Antibody Fv design against a Sphingomonadaceae (2Fe-2S)-binding protein

The target sequence is: MGSADHIAEGQASVHAVGGWQVLLTRHEDAIVAVNDRCTHAAARLSTGRIRRGALMCPLHGARFDLADGHCIGGAYPALRRFPVRESDGVVEVAVPATPPGMDEMPVDH

The starting Fv, numbered sequentially along each chain, is: VH: EVQLQQSGPELVKPGASVKMSCKASGYTPKLHYDHWVKQKPGQGLEWIGYIFPTKGIIKYNEKFKGKATLTSDKSSSTAYMELSSLASEDSAVYYCARLNYQIGISYWGQGTLVTVSA VL: NIMMTQSPSSLAVSAGEKVTMSCKSSQSLFDENVGFDALAWYQQKPGQSPKLLIYWASLRDSGVPDRFTGSGSGTDFTLTISSVQAEDLAVYYCHQSYDGDTFGGGTKLEIK

A model of the two together, with the target as the first chain:
């Protein structure tokens, strides 16, 4: 959990929550929380770019719509998302009680 | 802080159409779903459909396809529902409700009463 | 089409008592893309619009007293009020958003 004032449009930050690597950003003024793992090759999405509401994987340029996590063009599975809320300047993210498995964690390339 | 203000009550004749509005005031994220819900007097909640303006997606409960038409105006933060071919079973309170991304339906309008009478 | 069944349809209890009500879905509401069940609970007091209590089966909305607890998973869900107060007089609805949207029939809570 943390201050929402540091989460701006087009800027990604990563937070460790319950073993999960959670990428936070703002899209159309809403906080969005997704797993920091590209569904193509498990690259860290937080090292990529955000352009026109899409999160771009740094490895092969796969693009994911921040509105719903779906891969634009449909080539790869949607990003895993986490429940998130913003209240009184505080961001709260809910993650599963079970820690992530290896197939749910990003891989350094 | 966010308030959904719905248009006033409607008294209409069978066969007519009515278009009601739901305007958000206060600060609200543009990433949201606008739901519409029917409630007959003394009865439960019945989902009509939603509109997701960001992607232009509209989903209807099959029961209301052909009866309800959902639209929105992003520049005024206003959602609309039109009910056509009104009959007595359409007499109800109709709620608009806004789901802000990844929470439940957090904000509800006050309801619009539609009364269909000859 | 997912059916939602709530029980009991009504109940009456004295203030201070624990209340438990059930919501069952015709298929699993677990959303693998989120890791939670797409189930919410709403409270509707007489003459008022519904109010969100619980989302994702167990997460309490802001300002909701901690006497309200959502639990369960898959197809079986429970709303518990640990010590009922007079202002809890309402109808309680569960709602699935996994595939389409469906409200349960409601559980009417009365305070003796």
């Amino acid at each position: 959990m943390g201050s929402a004032d540091h989460i701006a449009e087009g800027q990604a930050s990563v937070h460790a929550v319950g073993g999960w690597q959670v990428l936070l950003t703002r899209h159309e003024d809403a906080i969005v929380a997704v797993n920091d793992r590209c569904t193509h090759a498990a690259a860290r999405l937080s090292t990529g770019r955000i352009r026109r509401g899409a999160l771009m994987c740094p490895l092969h340029g796969a693009r994911f719509d921040l509105a719903d996590g779906h891969c634009i063009g449909g080539a790869y599975p949607a990003l895993r998302r986490f429940p998130v809320r913003e209240s009184d300047g505080v961001v709260e993210v809910a993650v599963p009680a079970t820690p992530p498995g290896m197939d749910e964690m990003p891989v350094d390339h | 802080e966010v308030q959904l203000q719905q248009s006033g009550p409607e008294l209409v004749k069978p066969g007519a159409s009515v278009k009601m509005s739901c305007k958000a005031s206060g600060y609200t994220p543009k990433l949201h779903y606008d739901h519409w819900v029917k409630q007959k007097p003394g009865q439960g909640l019945e989902w009509i459909g939603y509109i997701f303006p960001t992607k232009g997606i509209i989903k209807y409960n099959e029961k209301f396809k052909g009866k309800a038409t959902l639209t929105s105006d992003k520049s005024s933060s206003t959602a609309y529902m039109e009910l056509s071919s009104l009959a007595s079973e359409d007499s109800a309170v109709y709620y608009c409700a806004r789901l802000n991304y990844q929470i439940g339906i957090s904000y509800w309008g006050q309801g619009t009463l539609v009364t269909v009478s000859a | 089409n997912i059916m939602m069944t709530q029980s009991p349809s009504s109940l009456a209890v004295s203030a201070g008592e624990k209340v438990t009500m059930s919501c069952k879905s015709s298929q699993s509401l677990f959303d693998e893309n989120v890791g939670f069940d797409a189930l919410a609970w709403y409270q509707q007091k007489p003459g008022q619009s519904p109010k969100l209590l619980i989302y994702w089966a167990s997460l309490r909305d802001s300002g909701v007293p901690d006497r309200f607890t959502g639990s369960g998973s898959g197809t079986d869900f429970t709303l518990t009020i640990s010590s009922v107060q007079a202002e809890d007089l309402a109808v309680y609805y569960c709602h699935q958003s996994y595939d389409g949207d469906t409200f349960g029939g409601g559980t009417k809570l009365e305070i003796k």

All structures here are modeled, and every effect on binding is a prediction drawn from them, not a measurement.

The first mutant is light-chain Glu32Tyr, in CDR-L1, where the glutamate only grazes target Arg80. The change is predicted to be neutral for binding. Tyr32 makes a backbone hydrogen bond to Arg80, and heavy-chain Tyr101 gains packing against target Arg81, but neither brings a clear benefit. The starting design remains the current lead.

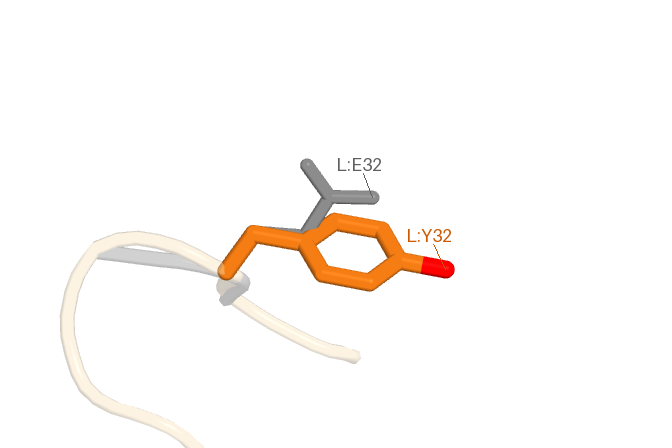
Light-chain Glu32Tyr, with the old side chain in gray and the new one in orange; target residues, blue in these close-ups, are too distant to be drawn here. Each close-up shows one of several predicted models, with close polar atoms joined by dashes; the text follows the consensus of the predictions, so the two can differ.

Light-chain Ser62Asp alters a CDR-L2 residue at the fringe of target Arg85 and Ser87. Modeled binding is on par with the current lead, so the serine stays. Asp62 forms a salt bridge with Arg85 and a hydrogen bond to Ser87. At the edge of an interface, such bonds may only repay the cost of displacing water.

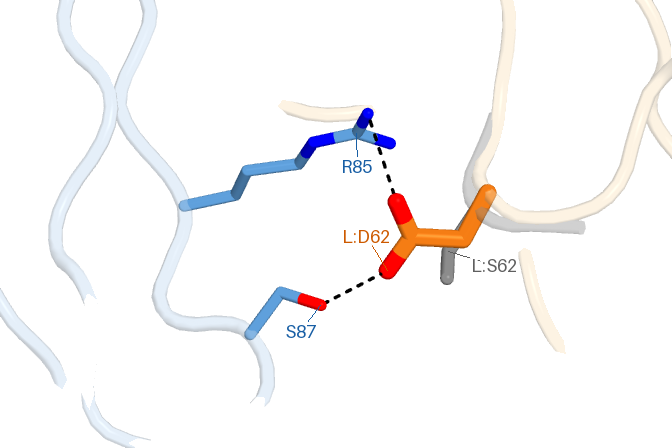
Light-chain Ser62Asp with target Arg85 and Ser87.

Heavy-chain Tyr27His/light-chain Phe36Asp changes two aromatic residues. Tyr27, in CDR-H1, lies against target Asp29 and hydrogen-bonds to it, while Phe36, in CDR-L1, covers target Pro83, Ala94, Val95 and Pro96. Predicted affinity falls sharply, and the complex cannot be modeled reliably. Placing a carboxylate on that nonpolar patch is a plausible cause, though His27 may contribute.

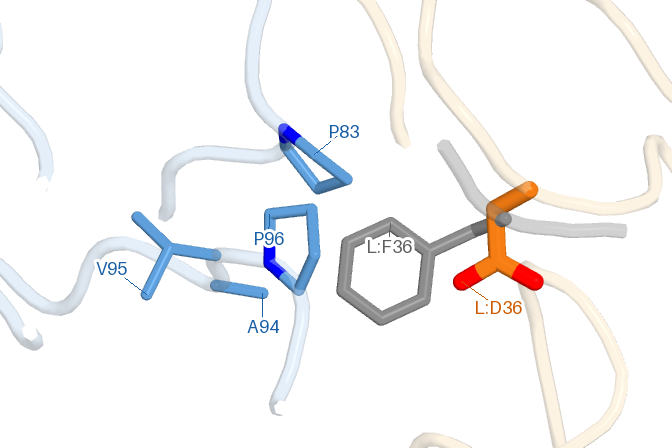
Light-chain Phe36Asp with target Pro83, Ala94, Val95 and Pro96.

In heavy-chain Pro29Asn/Lys55Arg, the CDR-H1 proline rests on target Asp29 and Ala30. The CDR-H2 lysine forms salt bridges with target Asp65 and Asp68 and packs against Ala67 and Asp68. This mutant is expected to bind about as well as the current lead and is not kept. Asn29 retains the proline's contacts, and Arg55 keeps the salt bridges without the packing. Heavy-chain Leu31 gains contact with target Glu28, while heavy-chain Thr54 loses its bond to Glu28 and Tyr101 leaves target Val32. Conserving the positive charge probably makes the exchange tolerable.

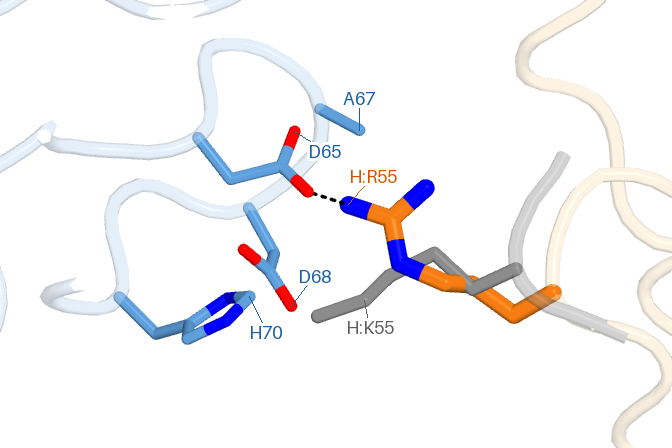
Heavy-chain Lys55Arg with target Asp65, Ala67, Asp68 and His70.

Heavy-chain Lys55His/light-chain Phe36Ile replaces the same salt-bridging lysine along with the ring over the target's Pro83 patch. Computed affinity declines relative to the current lead, and no trustworthy pose emerges. Histidine is shorter than lysine and mostly uncharged, and isoleucine offers less surface than phenylalanine, so either could be responsible.

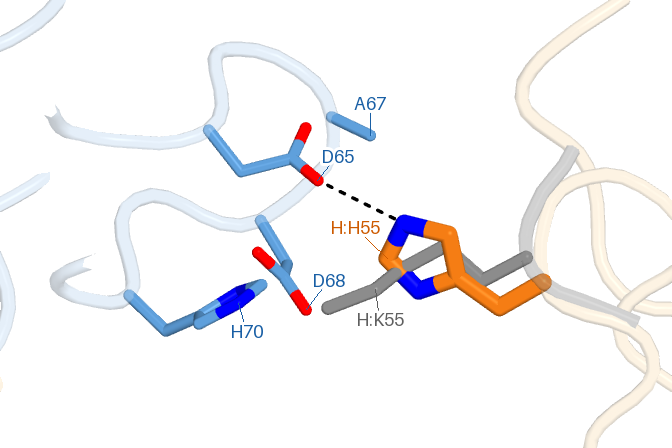
Heavy-chain Lys55His with target Asp65, Ala67, Asp68 and His70.

Heavy-chain Lys55Tyr/light-chain Val34Leu pairs another replacement of that lysine with a change to a CDR-L1 valine that sits against target Pro83. The pair is predicted to hurt binding badly, and the binder's placement is uncertain. Tyrosine cannot supply a charge to the target's aspartates, and leucine may crowd Pro83, but the effects cannot be separated.

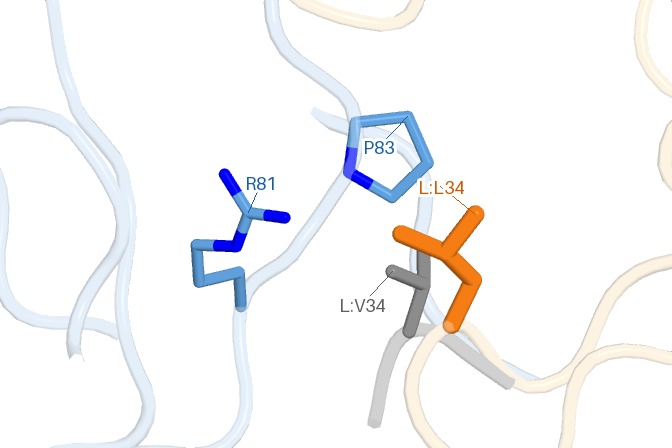
Light-chain Val34Leu with target Arg81 and Pro83.

Heavy-chain Leu31Phe enlarges a CDR-H1 residue that contacts target His27, Ala30 and Ala67. The model ranks this binder tighter, and it becomes the current lead. Phe31 keeps those contacts and also reaches target Glu28 and Val32. In CDR-H3, Gln102 now packs against target Arg81 and hydrogen-bonds to the backbones of Phe82 and Val84. Heavy-chain Lys30 and Thr54 lose their bonds to Glu28, and Pro29 leaves target Asp29. The ring appears to fill this largely nonpolar site well enough to outweigh those losses.

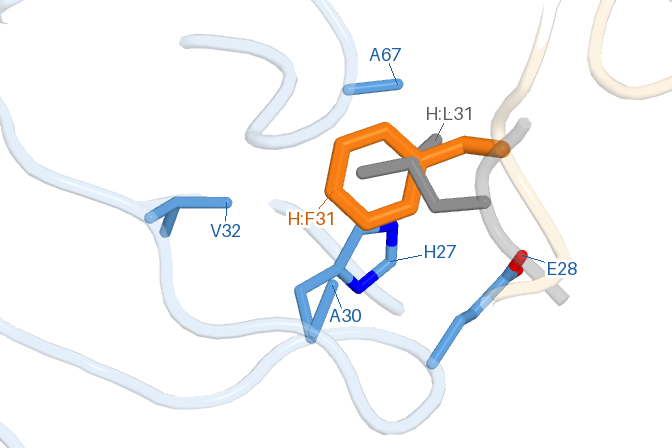
Heavy-chain Leu31Phe with target His27, Glu28, Ala30, Val32 and Ala67.

Heavy-chain Tyr27Glu/Gly104Leu changes the tyrosine bonded to target Asp29 and a CDR-H3 glycine that just brushes target Val84 and Arg85. Predicted affinity moves steeply downward, with no dependable pose to inspect. Glu27 may be repelled by the target's Glu28 and Asp29, and Leu104 may be too bulky for the glycine's place.

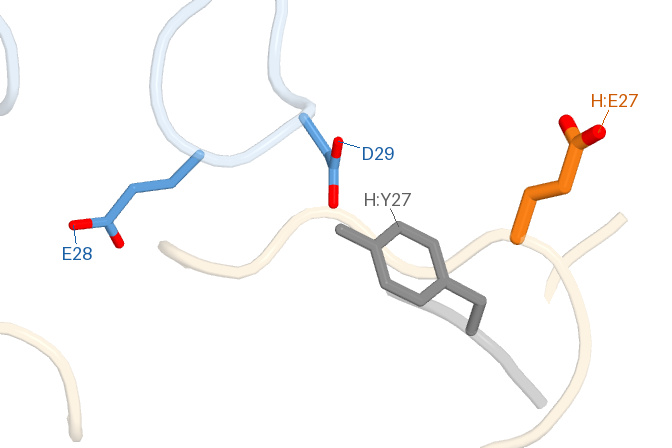
Heavy-chain Tyr27Glu with target Glu28 and Asp29.

Heavy-chain Gly104Ser changes that glycine near target Val84 and Arg85 on its own. The mutant is expected to bind much worse than the current lead. Ser104 finds no stable contact with the target, and heavy-chain Phe31 loses target Ala30. The contacts do little to explain so large a drop; the loop may need glycine's flexibility in this sequence context.

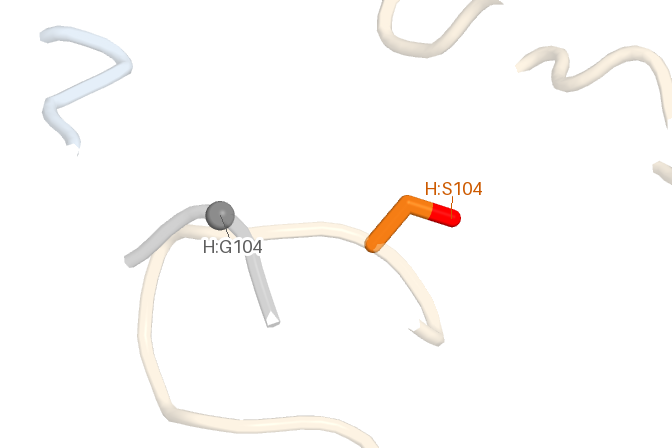
Heavy-chain Gly104Ser, with the old binder laid onto the new pose and no target residue near enough to draw.

Heavy-chain Pro29Arg/Phe31Ala replaces the proline on target Ala30 and the ring spanning target His27, Glu28, Ala30, Val32 and Ala67. In silico, affinity falls far below that of the current lead, and the pose is unreliable. Alanine would leave the ring's site mostly empty, although Arg29 could also disturb the loop.

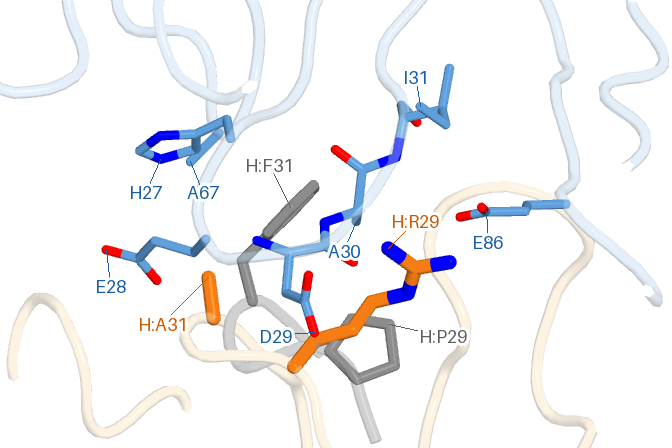
Heavy-chain Pro29Arg/Phe31Ala laid onto the earlier design's pose, with target residues including His27, Glu28, Asp29, Ala30 and Ala67.

Light-chain Glu32Ile returns to the glutamate at the margin of target Arg80. The mutation has no clear effect on predicted binding and is left out. Ile32 stays just as peripheral. With acidic, aromatic and aliphatic residues faring alike, this side chain seems to matter little.

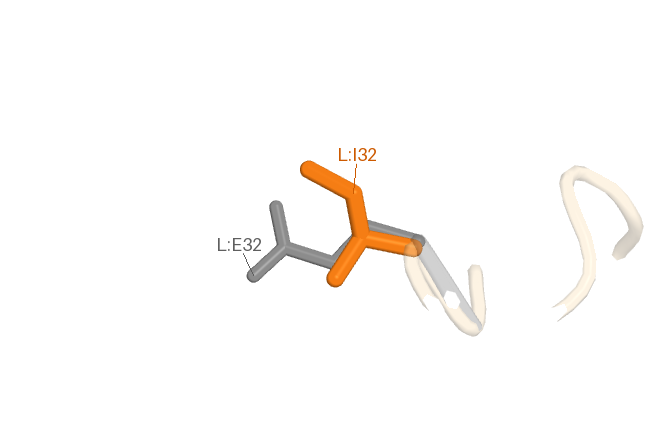
Light-chain Glu32Ile, with no target residue close enough to be shown.

Heavy-chain Thr54Ser removes a methyl group from a CDR-H2 residue that now only skims target Ala67. Modeled binding is tighter, making this the current lead. Ser54 hydrogen-bonds to target Glu28, heavy-chain Lys30 regains its backbone bond to Glu28, and heavy-chain Ile103 packs against target Ala30. Heavy-chain Lys55 gives up its salt bridge with target Asp68. The smaller side chain may let the loops settle more comfortably around Phe31.

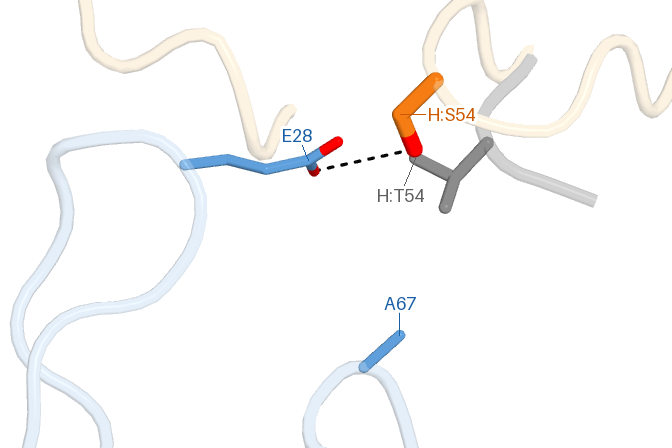
Heavy-chain Thr54Ser with target Glu28 and Ala67.

Heavy-chain Gln102Ile/Gly104Ser makes two changes in CDR-H3. Gln102 packs against and hydrogen-bonds to target Arg81 and also bonds to the backbones of Phe82 and Val84, while Gly104 lies loosely by Val84 and Arg85. Predicted affinity moves upward, and both mutations enter the current lead. Ile102 lies along Arg81, Phe82 and Pro83 and keeps the backbone bond with Val84. Ser104 bonds to the Val84 backbone and packs against Arg85. Heavy-chain Lys30 and Phe31 gain packing on target Glu28, as does Lys55 on target Asp68. Heavy-chain Ser54 loses its Glu28 bond, Ile103 its packing on target Ala30, and light-chain Asp61 its salt bridge with Arg85.

Gly104Ser alone fared very poorly, so its value depends on context. Ile102 may seat the loop where the serine can reach the target, but it was never tried alone, and Ser54 is also new since that earlier mutant.

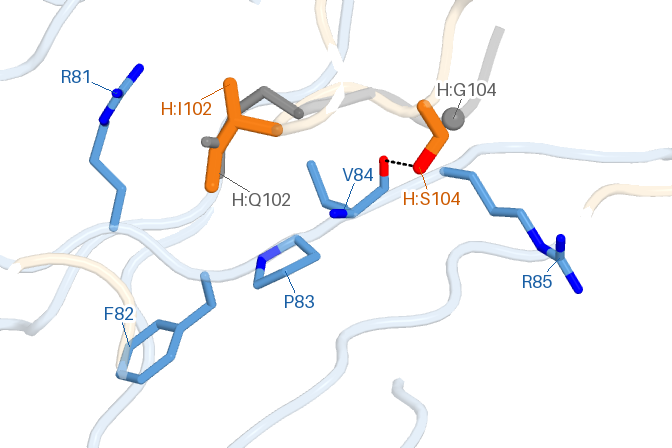
Heavy-chain Gln102Ile/Gly104Ser with target Arg81, Phe82, Pro83, Val84 and Arg85.

Light-chain Arg60Trp changes a CDR-L2 residue that makes a backbone hydrogen bond to target Arg85. The mutant is expected to bind about the same, so the arginine stays. Trp60 makes the same bond, which probably explains why the side chain makes little difference.

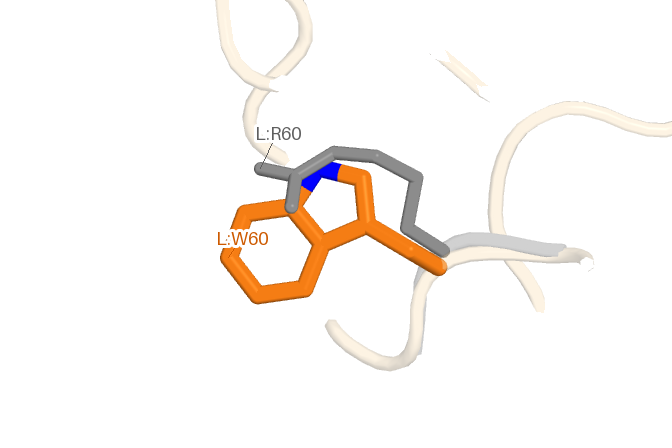
Light-chain Arg60Trp, with no target residue within drawing distance.

Heavy-chain Ile103Pro/light-chain Asp61Ser changes two residues now in only light contact, Ile103 with target Ala30, Ile31, Val32 and Val84, and Asp61 with target Arg85. Computed affinity drops far below the current lead. Pro103 has no lasting target contact, and Ser61 remains marginal. Heavy-chain Ile102 loses its backbone bond with Val84, and Lys55 releases target Asp68. New packing by heavy-chain Pro29, Tyr101 and Ile105 does not compensate. Proline may distort CDR-H3 where it meets the target strand, though losing the charge near Arg85 could also matter.

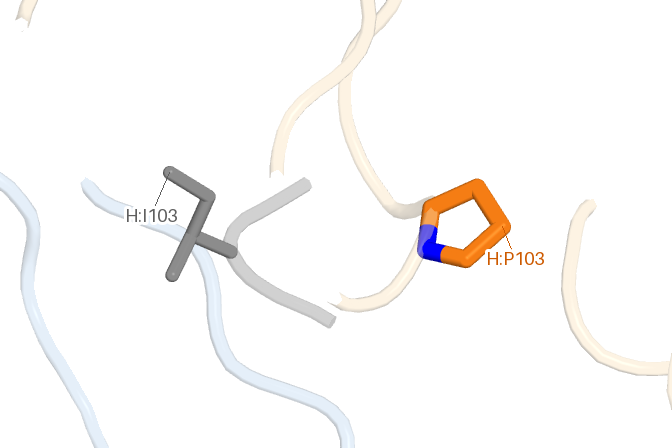
Heavy-chain Ile103Pro, with the old binder laid onto the new pose and no target residue near enough to draw.

Heavy-chain Phe31Arg/light-chain Ser62Asn replaces the ring between target His27 and Ala67 and the serine bordering target Arg85 and Ser87. The pair is predicted to weaken binding greatly. Arg31 hydrogen-bonds to His27, forms a salt bridge with target Glu28 and still touches Ala67, but abandons Ala30 and Val32. Heavy-chain Tyr27 gains a bond to the target Asp29 backbone. Because Asn62 stays peripheral, trading nonpolar packing for charge at heavy-chain position 31 is the likelier cause.

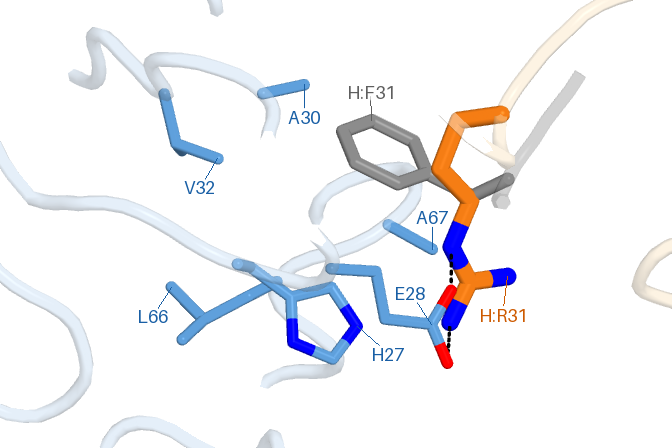
Heavy-chain Phe31Arg with target His27, Glu28, Ala30, Val32, Leu66 and Ala67.

Light-chain Phe36Met alters only the ring covering target Pro83, Ala94, Val95 and Pro96. Modeled binding is looser than in the current lead. Met36 holds Pro83 but loses the rest of the patch. Together with the aspartate and isoleucine mutants, this suggests that the site needs a broad ring as well as hydrophobicity.

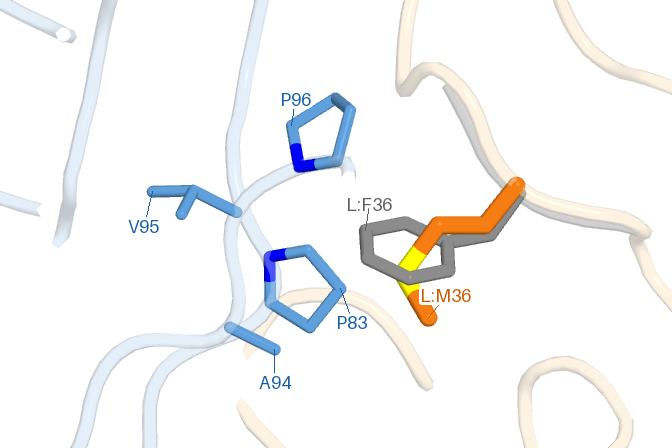
Light-chain Phe36Met with target Pro83, Ala94, Val95 and Pro96.

Heavy-chain Phe31Leu restores the starting residue in place of the ring on target His27, Glu28, Ala30, Val32 and Ala67. Predicted affinity falls a long way. Leu31 no longer packs against Glu28 or Val32, though it makes a backbone bond with Glu28. Heavy-chain Pro29, Phe52 and Ser54 gain contacts nearby, but Ile102 and Ser104 lose their bonds to the target Val84 backbone, and Ser104 leaves Arg85. Phe31 therefore seems both to fill its own site and to help position CDR-H3.

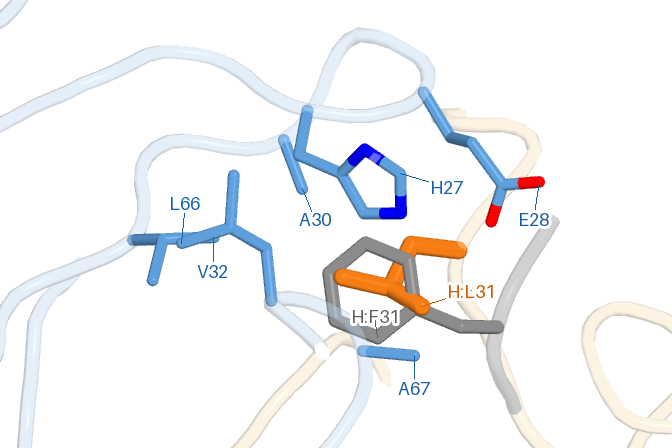
Heavy-chain Phe31Leu with target His27, Glu28, Ala30, Val32, Leu66 and Ala67.

The best design overall carries heavy-chain Leu31Phe/Thr54Ser/Gln102Ile/Gly104Ser and an unchanged light chain. Its interface is modeled with confidence, and it is predicted to bind far better than the starting design.

Its sequence is: VH: EVQLQQSGPELVKPGASVKMSCKASGYTPKFHYDHWVKQKPGQGLEWIGYIFPSKGIIKYNEKFKGKATLTSDKSSSTAYMELSSLASEDSAVYYCARLNYIISISYWGQGTLVTVSA VL: NIMMTQSPSSLAVSAGEKVTMSCKSSQSLFDENVGFDALAWYQQKPGQSPKLLIYWASLRDSGVPDRFTGSGSGTDFTLTISSVQAEDLAVYYCHQSYDGDTFGGGTKLEIK

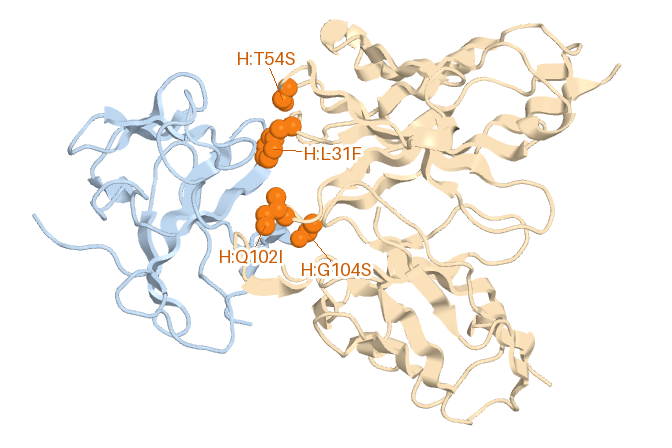
The final complex, with the target in pale blue, the binder in pale orange and the side chains that differ from the start as orange spheres.

Against this target, the predictions favor two aromatic anchors. Heavy-chain Phe31 fills the site formed by target His27, Glu28, Ala30, Val32 and Ala67. Light-chain Phe36 covers target Pro83, Ala94, Val95 and Pro96, with light-chain Val34, Trp56 and Leu59 also packing around Pro83. Smaller, more flexible or charged replacements at either anchor are best avoided.

Along target Arg81 to Arg85, the models favor nonpolar packing and hydrogen bonds to the backbone. Heavy-chain Ile102 and Ser104 supply these and should be carried as a pair, while light-chain Asn33 and Arg60 add backbone bonds at either end. Proline at heavy-chain position 103 and bulk at 104 look risky, though each was tried only alongside another mutation. With the same caveat, target Asp65 and Asp68 appear to want a long, positively charged side chain at heavy-chain position 55, and a small serine is preferred beside it at 54. The side chains tried at light-chain positions 32, 60 and 62 bring no predicted gain, and new polar bonds do not appear to make up for lost packing at the center of the interface.